Researcher: The target is the regulatory protein RecX from Bacteroidota, possibly just one domain of it.

Target sequence: MPISFTEDEKIIIEKIQSYCLYQDRCIKEVKNKLYSFKVSSQLVENIVEYLIDNDYLNEERYTKMFIQGKLRIKKWGRIKLKYELKSKGIDIKIINEHINQINEEDYIEYFNEFSTNKIKFLKGTLDQKKRSFINYFTYRGWENDLIYQKLRDIN

Starting minibinder: MEKIDFKNLSKEEKKKIAKPFVHLLREKGYFYQPDTDDEEEAKKFFLELLDKLPSELSEEIEEVAKKNNVKVNSEEEFISLIKELAEEAA

Backbone model:
């Protein structure tokens, strides 16, 4: 651990600790917040190390909560989840571990629930409905085999 | 030595208990993290969820209190103090 922090540095650490409390953060997000305080690069690294050592910052926890929230609330599939986690700078080993932990039956059940509900609100001709359905779930990162198999349920 | 009441802990000591409590609630699915990049919106969402927590949290509060060797005499007061810690962000 670093030897100690100055009084000005402790003020910054208290702010960043609170920043991490009410929402899990990735390292990239914490570094960007610290740069907004005009903190030197070396101090940023020391604070990040401190936050990790004291479990204020944990990228495995961040990744788990990200997947849980985006799958359930934003209805994102594995393709978009991986893409977005990569853009957050998360280690690919962590990403793959947690993506692979998604239970396949649960994942398919989520898709069936979301797609059945989406079908109720499609409008237009049959061709327009199918196109809208494909665009909606492709954008959200669901696998093509799931999407195209579900098209038979659209009338 | 007798257990210290959570409310009498220092701010830093309270944070060390609040952090695992929040993690436990998320693990059990009591609330979802906000889908926002706006720090003030994230803070408001977190505080709103704390206000809406069910009365059935005695088990969770006891679990955290036991692990950290503290006592909690009022669950409502405990939640209020967690909110105070979150309001210090930015």
């Amino acid at each position: 651990m670093p030897i100690s922090f100055t009084e000005d540095e402790k003020i910054i650490i208290e702010k960043i600790q609170s920043y991490c409390l009410y929402q899990d953060r990735c390292i990239k997000e914490v570094k960007n917040k610290l740069y907004s305080f005009k903190v030197s690069s070396q101090l940023v690294e020391n604070i990040v190390e401190y936050l990790i050592d004291n479990d204020y910052l944990n990228e495995e926890r961040y990744t788990k909560m990200f997947i849980q929230g985006k799958l359930r609330i934003k209805k994102w599939g594995r393709i978009k989840l991986k893409y977005e986690l990569k853009s957050k700078g998360i280690d690919i080993k962590i990403i793959n571990e947690h993506i692979n932990q998604i239970n396949e039956e649960d994942y398919i059940e989520y898709f069936n629930e979301f797609s059945t509900n989406k079908i109720k609100f499609l409008k237009g001709t049959l061709d327009q409905k199918k196109r809208s359905f494909i665009n909606y779930f492709t954008y959200r990162g669901w696998e093509n085999d799931l999407i195209y198999q579900k098209l038979r349920d659209i009338n | 030595m007798e257990k210290i009441d959570f409310k009498n802990l220092s701010k830093e000591e309270k944070k060390k208990i609040a952090k695992p409590f929040v993690h436990l609630l998320r693990e059990k699915g009591y609330f979802y993290q906000p889908d926002t990049d706006d720090e003030e919106e994230a803070k408001k969402f977190f505080l709103e969820l704390l206000d809406k927590l069910p009365s059935e949290l005695s088990e969770e509060i006891e679990e955290v209190a036991k692990k950290n060797n503290v006592k909690v005499n009022s669950e409502e007061e405990f939640i209020s103090l967690i909110k105070e810690l979150a309001e210090e962000a930015a």

Modeller: Every structure and outcome here is a computed prediction, not a laboratory measurement.

Researcher: I'm tempted to drop the candidate with E27G and F46Y. Would that mean missing a better binder?

Modeller: No, predicted binding declines, so the starting design remains the parent sequence. Neither has a reliable pose, so contacts can't explain why. Glycine may loosen the binder's first helix, and tyrosine adds a hydroxyl in its second, but their effects can't be separated.

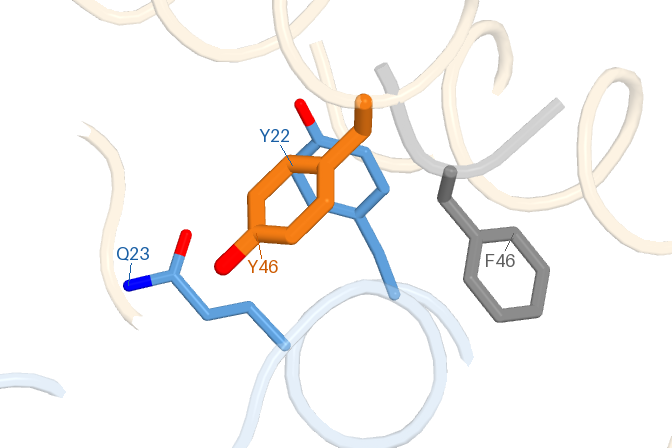
F46Y near target Y22 and Q23, with the old side chain gray, the new one orange and target residues blue. In every panel, a dashed line is a polar contact in that particular model; the text follows the consensus of the predictions, so the two can differ.

Researcher: How do E12D and K43Y affect the thermodynamic favourability of binding?

Modeller: It is predicted to go down, and we keep neither. One shortens an acid in the binder's first helix, and the other swaps a positive charge for an aromatic ring in the second. The pose is still too uncertain to suggest a cause.

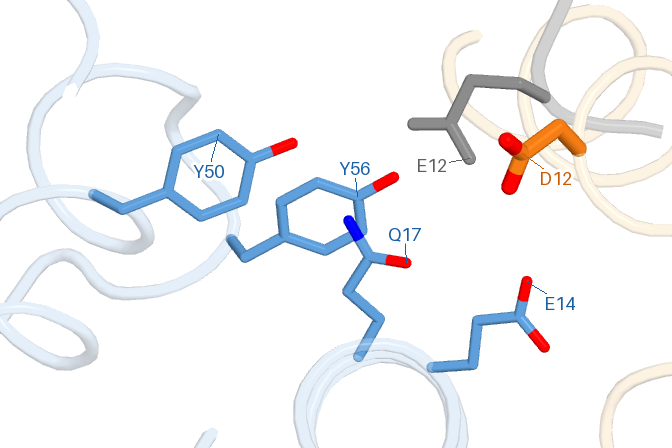
E12D with target E14, Q17, Y50 and Y56.

Researcher: Does P34A disrupt association with the target?

Modeller: No, modelled association is about the same, so the parent sequence stands. Replacing this loop proline yields a pose in which the alanine grazes target Q23, with no clear benefit.

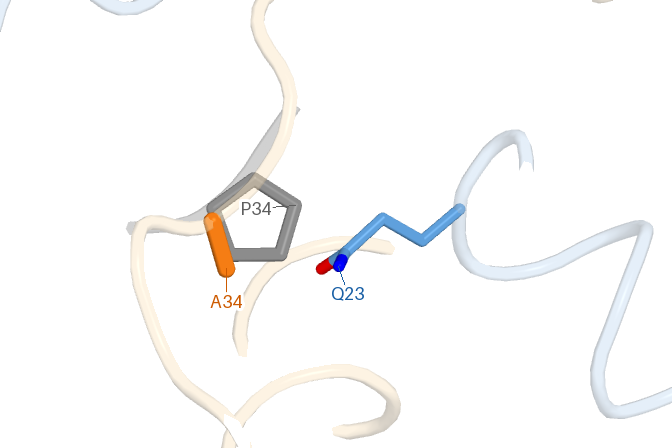
P34A beside target Q23.

Researcher: Would skipping E39K cost us a better binder?

Modeller: No, drop it; binding is expected to weaken. It reverses a charge in the binder's second helix, but neither version docks convincingly enough to show what that charge meets.

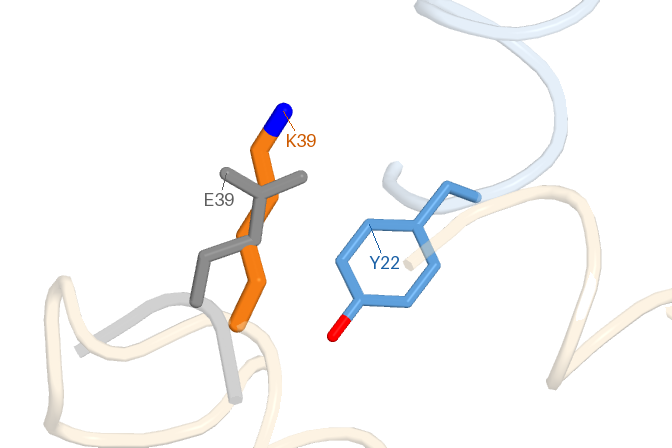
E39K near target Y22, with the old binder laid onto the new pose.

Researcher: What does R26F do to the favourability of binding?

Modeller: It is essentially unaffected in the prediction, and we keep arginine. An aromatic ring in place of this first-helix charge leaves the pose unresolved, so we learn little about the position.

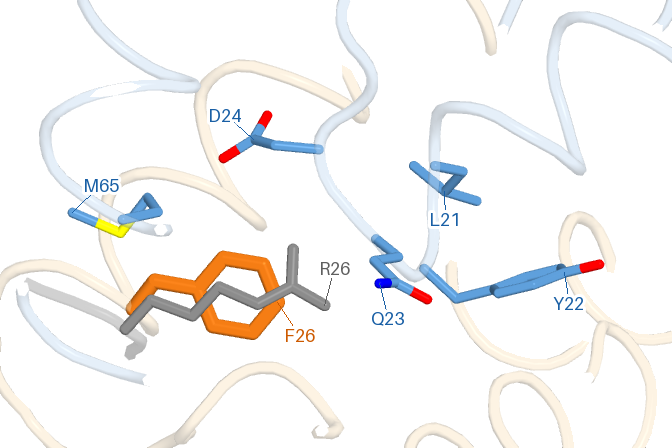
R26F with target L21, Y22, Q23, D24 and M65.

Researcher: Does L85V interfere with association?

Modeller: No, association is predicted to improve, and this candidate becomes the parent sequence. The binder now takes a definite pose, with the valine in its fourth helix brushing target S18 and L21. A smaller side chain may let that helix settle, though such light contact hardly explains the gain.

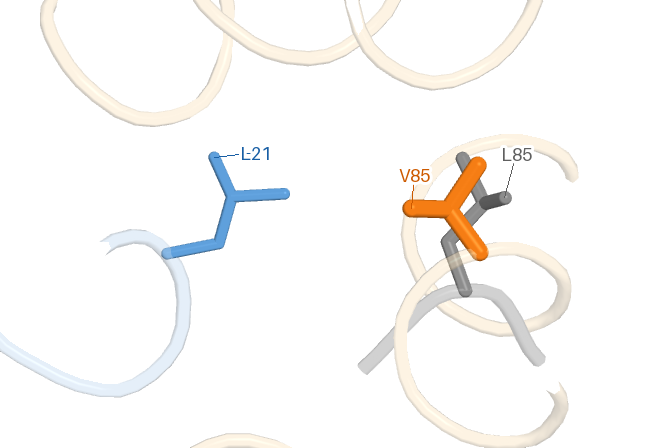
L85V beside target L21.

Researcher: Suppose I leave out A42Q. Would I miss a better binder?

Modeller: Yes, keep it; predicted binding is far better, and it joins the parent sequence. Alanine, in the binder's second helix, only skims target Y22 and Q23. Glutamine rests against both and hydrogen-bonds to target R25. Its length and polar tip probably suit this spot, where a target helix gives way to a polar loop. The gain comes even though binder E12 loses a hydrogen bond to target Q17 and binder P34 eases away from target Q23.

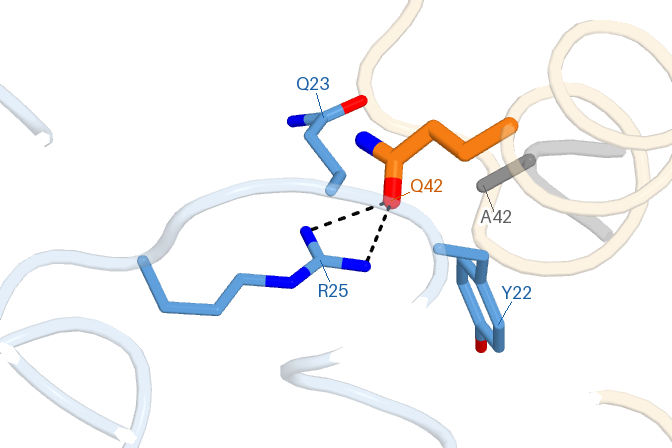
A42Q with target Y22, Q23 and R25.

Researcher: How does the favourability of binding respond to P34L?

Modeller: The computed value stays about level, so proline remains. Like proline, leucine just grazes target Q23, and it also brushes target K70. In the same binder loop, Q33 gains a hydrogen bond to the backbone of target D24, and D35 forms a salt bridge with target K70. Added contacts evidently need not improve a design.

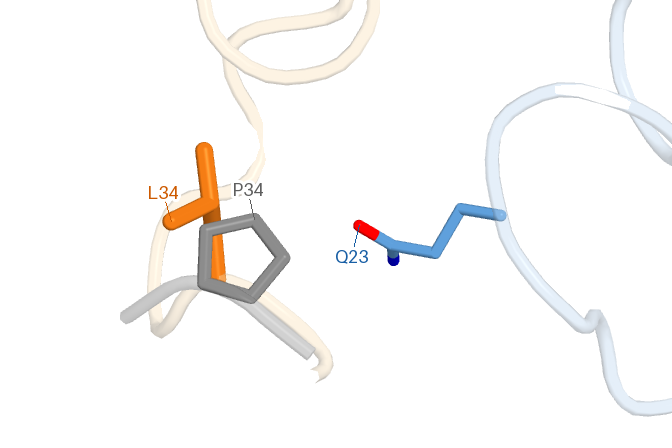
P34L beside target Q23.

Researcher: Do K15I and F31L disrupt association?

Modeller: No, they are predicted to promote it, and both are carried forward. In the binder's first helix, K15 lies against target Q17 and hydrogen-bonds to it. Isoleucine gives up that bond but fits against target E14, Q17 and Y56, plausibly covering the tyrosine ring and the nonpolar stems of the others. Binder K11 also settles on target E14, and binder E12 on target M1, with a hydrogen bond to its backbone. Binder loop position 31 has no lasting target contact either way, but it could act indirectly, so the credit stays with the pair.

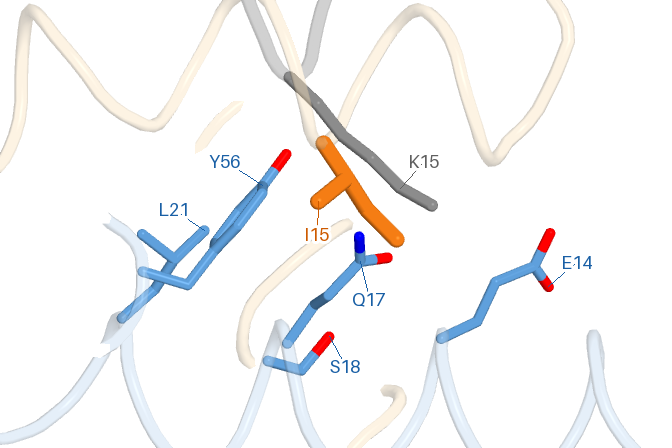
K15I with target E14, Q17, S18, L21 and Y56.

Researcher: I'm inclined to discard the candidate with K11S, E12S and H23N. Would I lose a better binder?

Modeller: No, it is predicted to bind about the same, and we pass it over. All three are in the binder's first helix. The short serines give up the contacts of K11 with target E14 and E12 with target M1, and merely brush target E14. Histidine lies against target D55 and R61; asparagine keeps its hydrogen bond to R61 and trades the packing for a bond to the D55 backbone.

Binder V22 gains contact with target L21, binder R26 shifts from target Y22 and Q23 toward C20 and D24, and binder E39 stops packing against target Y22. The gains and losses may cancel.

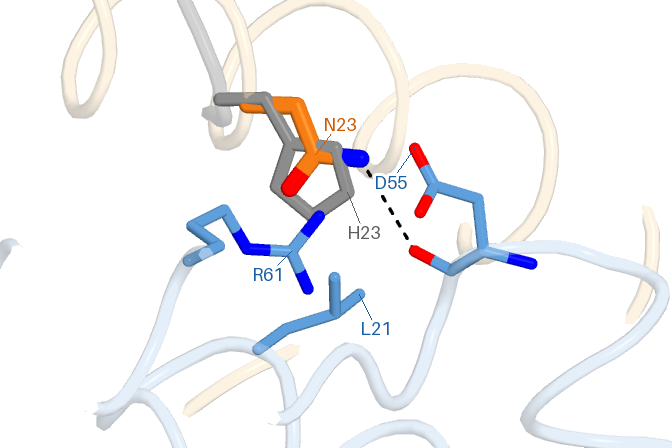
H23N with target L21, D55 and R61.

Researcher: What happens to the favourability of binding with Q33M, E88M and A90D?

Modeller: It goes up in the prediction, and all three enter the parent sequence. Binder loop residue Q33 rests only on target Q23, whereas methionine also reaches target D24, Y62, M65 and F66. A flexible nonpolar chain should suit that aromatic and methionine patch. At the binder's C-terminal end, position 88 still just grazes target K15 and S18, and position 90 target K15.

Elsewhere, binder E39 moves from target Y22 to K33, binder R26 meets target D24, and the backbone of binder A89 hydrogen-bonds to target S18. Q33M is the likeliest contributor, but no candidate isolates it.

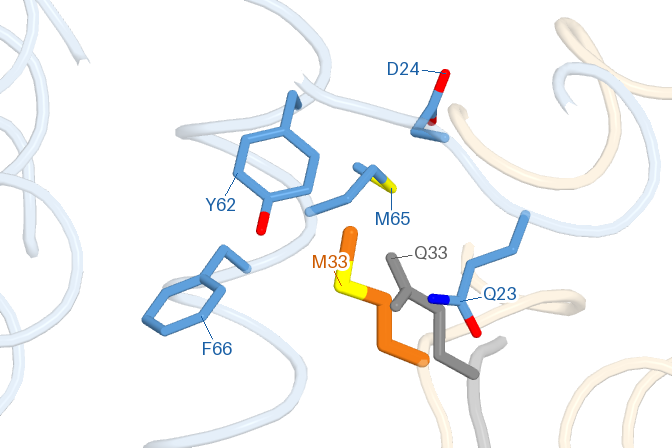
Q33M with target Q23, D24, Y62, M65 and F66.

Researcher: Is association disrupted by V72L and A89S?

Modeller: No, it looks unchanged in the model, and neither is kept. Binder loop position 72 makes no consistent target contact with either residue. In the fourth helix, serine preserves alanine's backbone hydrogen bond to target S18 and its packing against S18 and Y22, but loses target Y19.

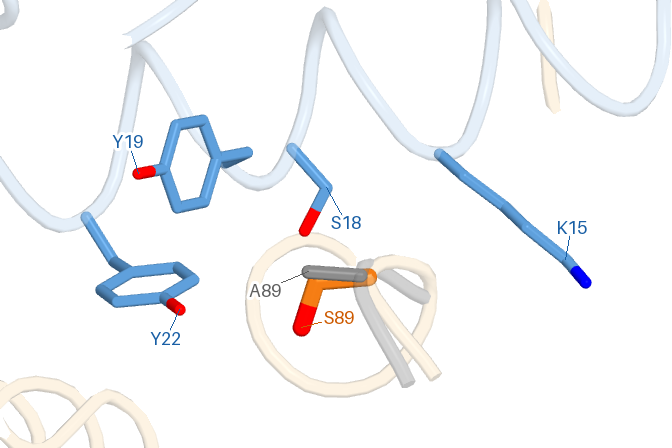
A89S with target K15, S18, Y19 and Y22.

Researcher: If I set S80Q aside, am I overlooking a better binder?

Modeller: No, expected binding is about the same, so the parent sequence stays. Neither side chain engages the target from this part of the binder's fourth helix. Binder Y32 picks up contact with target R72, without a clear payoff.

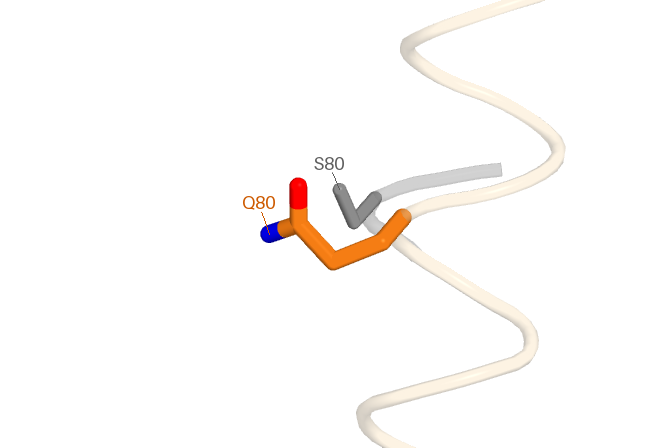
S80Q, with no target residue close enough to be drawn.

Researcher: How does A89S alone affect the favourability of binding?

Modeller: It is predicted to have little effect, and alanine stays. Again the contacts with target S18 and Y22 survive while the one with Y19 goes. The hydrogen bond comes from the binder's backbone, which may be why either small residue serves.

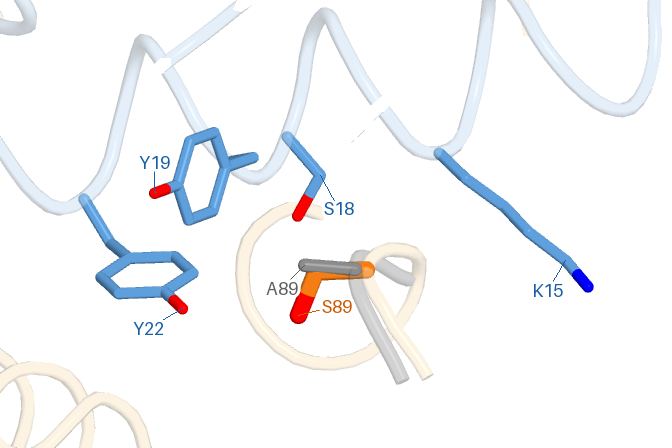
A89S on its own, with target K15, S18, Y19 and Y22.

Researcher: Do D35E and V85L disrupt association?

Modeller: No, predicted association is much the same, and we adopt neither. In the binder loop, glutamate keeps aspartate's packing and salt bridge with target K74, and its extra length reaches target I73. Restoring leucine in the fourth helix trades a backbone hydrogen bond to target S18 for packing against S18 and L21. Valine's earlier advantage may therefore depend on context, or be offset here by D35E.

Binder V22 meets target L21, and binder H23 switches its hydrogen bond from target R61 to the D55 backbone. Binder K11 and M33 lose target E14 and Q23 respectively, and binder E12 approaches the like charge of target E14.

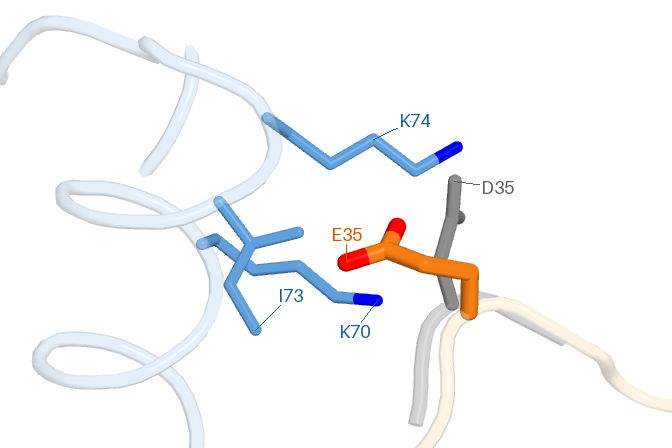
D35E with target K70, I73 and K74.

Researcher: Which design comes out best overall?

Modeller: The one carrying K15I, F31L, Q33M, A42Q, L85V, E88M and A90D. It is predicted to bind far better than the start, with a confidently modelled interface.

Final sequence: MEKIDFKNLSKEEKIKIAKPFVHLLREKGYLYMPDTDDEEEQKKFFLELLDKLPSELSEEIEEVAKKNNVKVNSEEEFISLIKEVAEMAD

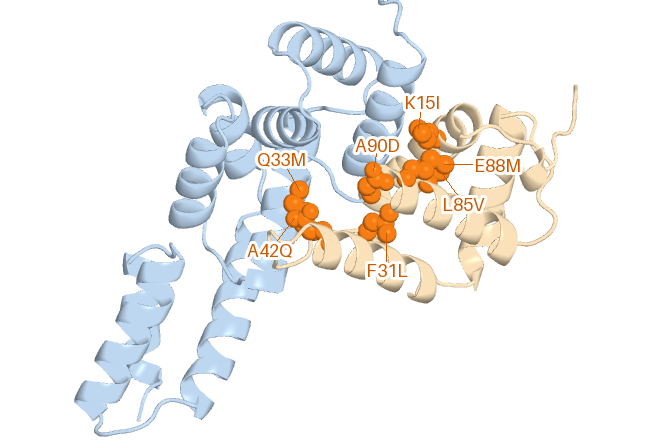
The final complex, with the target pale blue, the binder pale orange and side chains that differ from the start shown as orange spheres.

Researcher: What does this target want from a binder?

Modeller: The predictions favor surrounding target Y22 and the loop after it. The best-supported choice is glutamine at binder position 42, long and polar enough to reach target R25, while binder K43 and F46 also lie against Y22. They favor nonpolar side chains at binder 15, against target Y56, and binder 33, against target Y62, M65 and F66, though both arrive with other substitutions.

Around these, the modelled charges are complementary: binder R26 pairs with target D24, binder D35 with target K74, and binder E39 with target K33. Binder K19 and H23 hydrogen-bond to the target's N54 backbone and R61. The binder's fourth helix offers its backbone to target S18, with alanine or serine tolerated at 89.

The predictions argue against lysine at binder 39, perhaps because it would face target K33, and against the pairs E27G with F46Y and E12D with K43Y, although all those setbacks come without a reliable pose. The substitutions tried at binder 34, 72 and 80, which have little or no target contact, bring no predicted gain.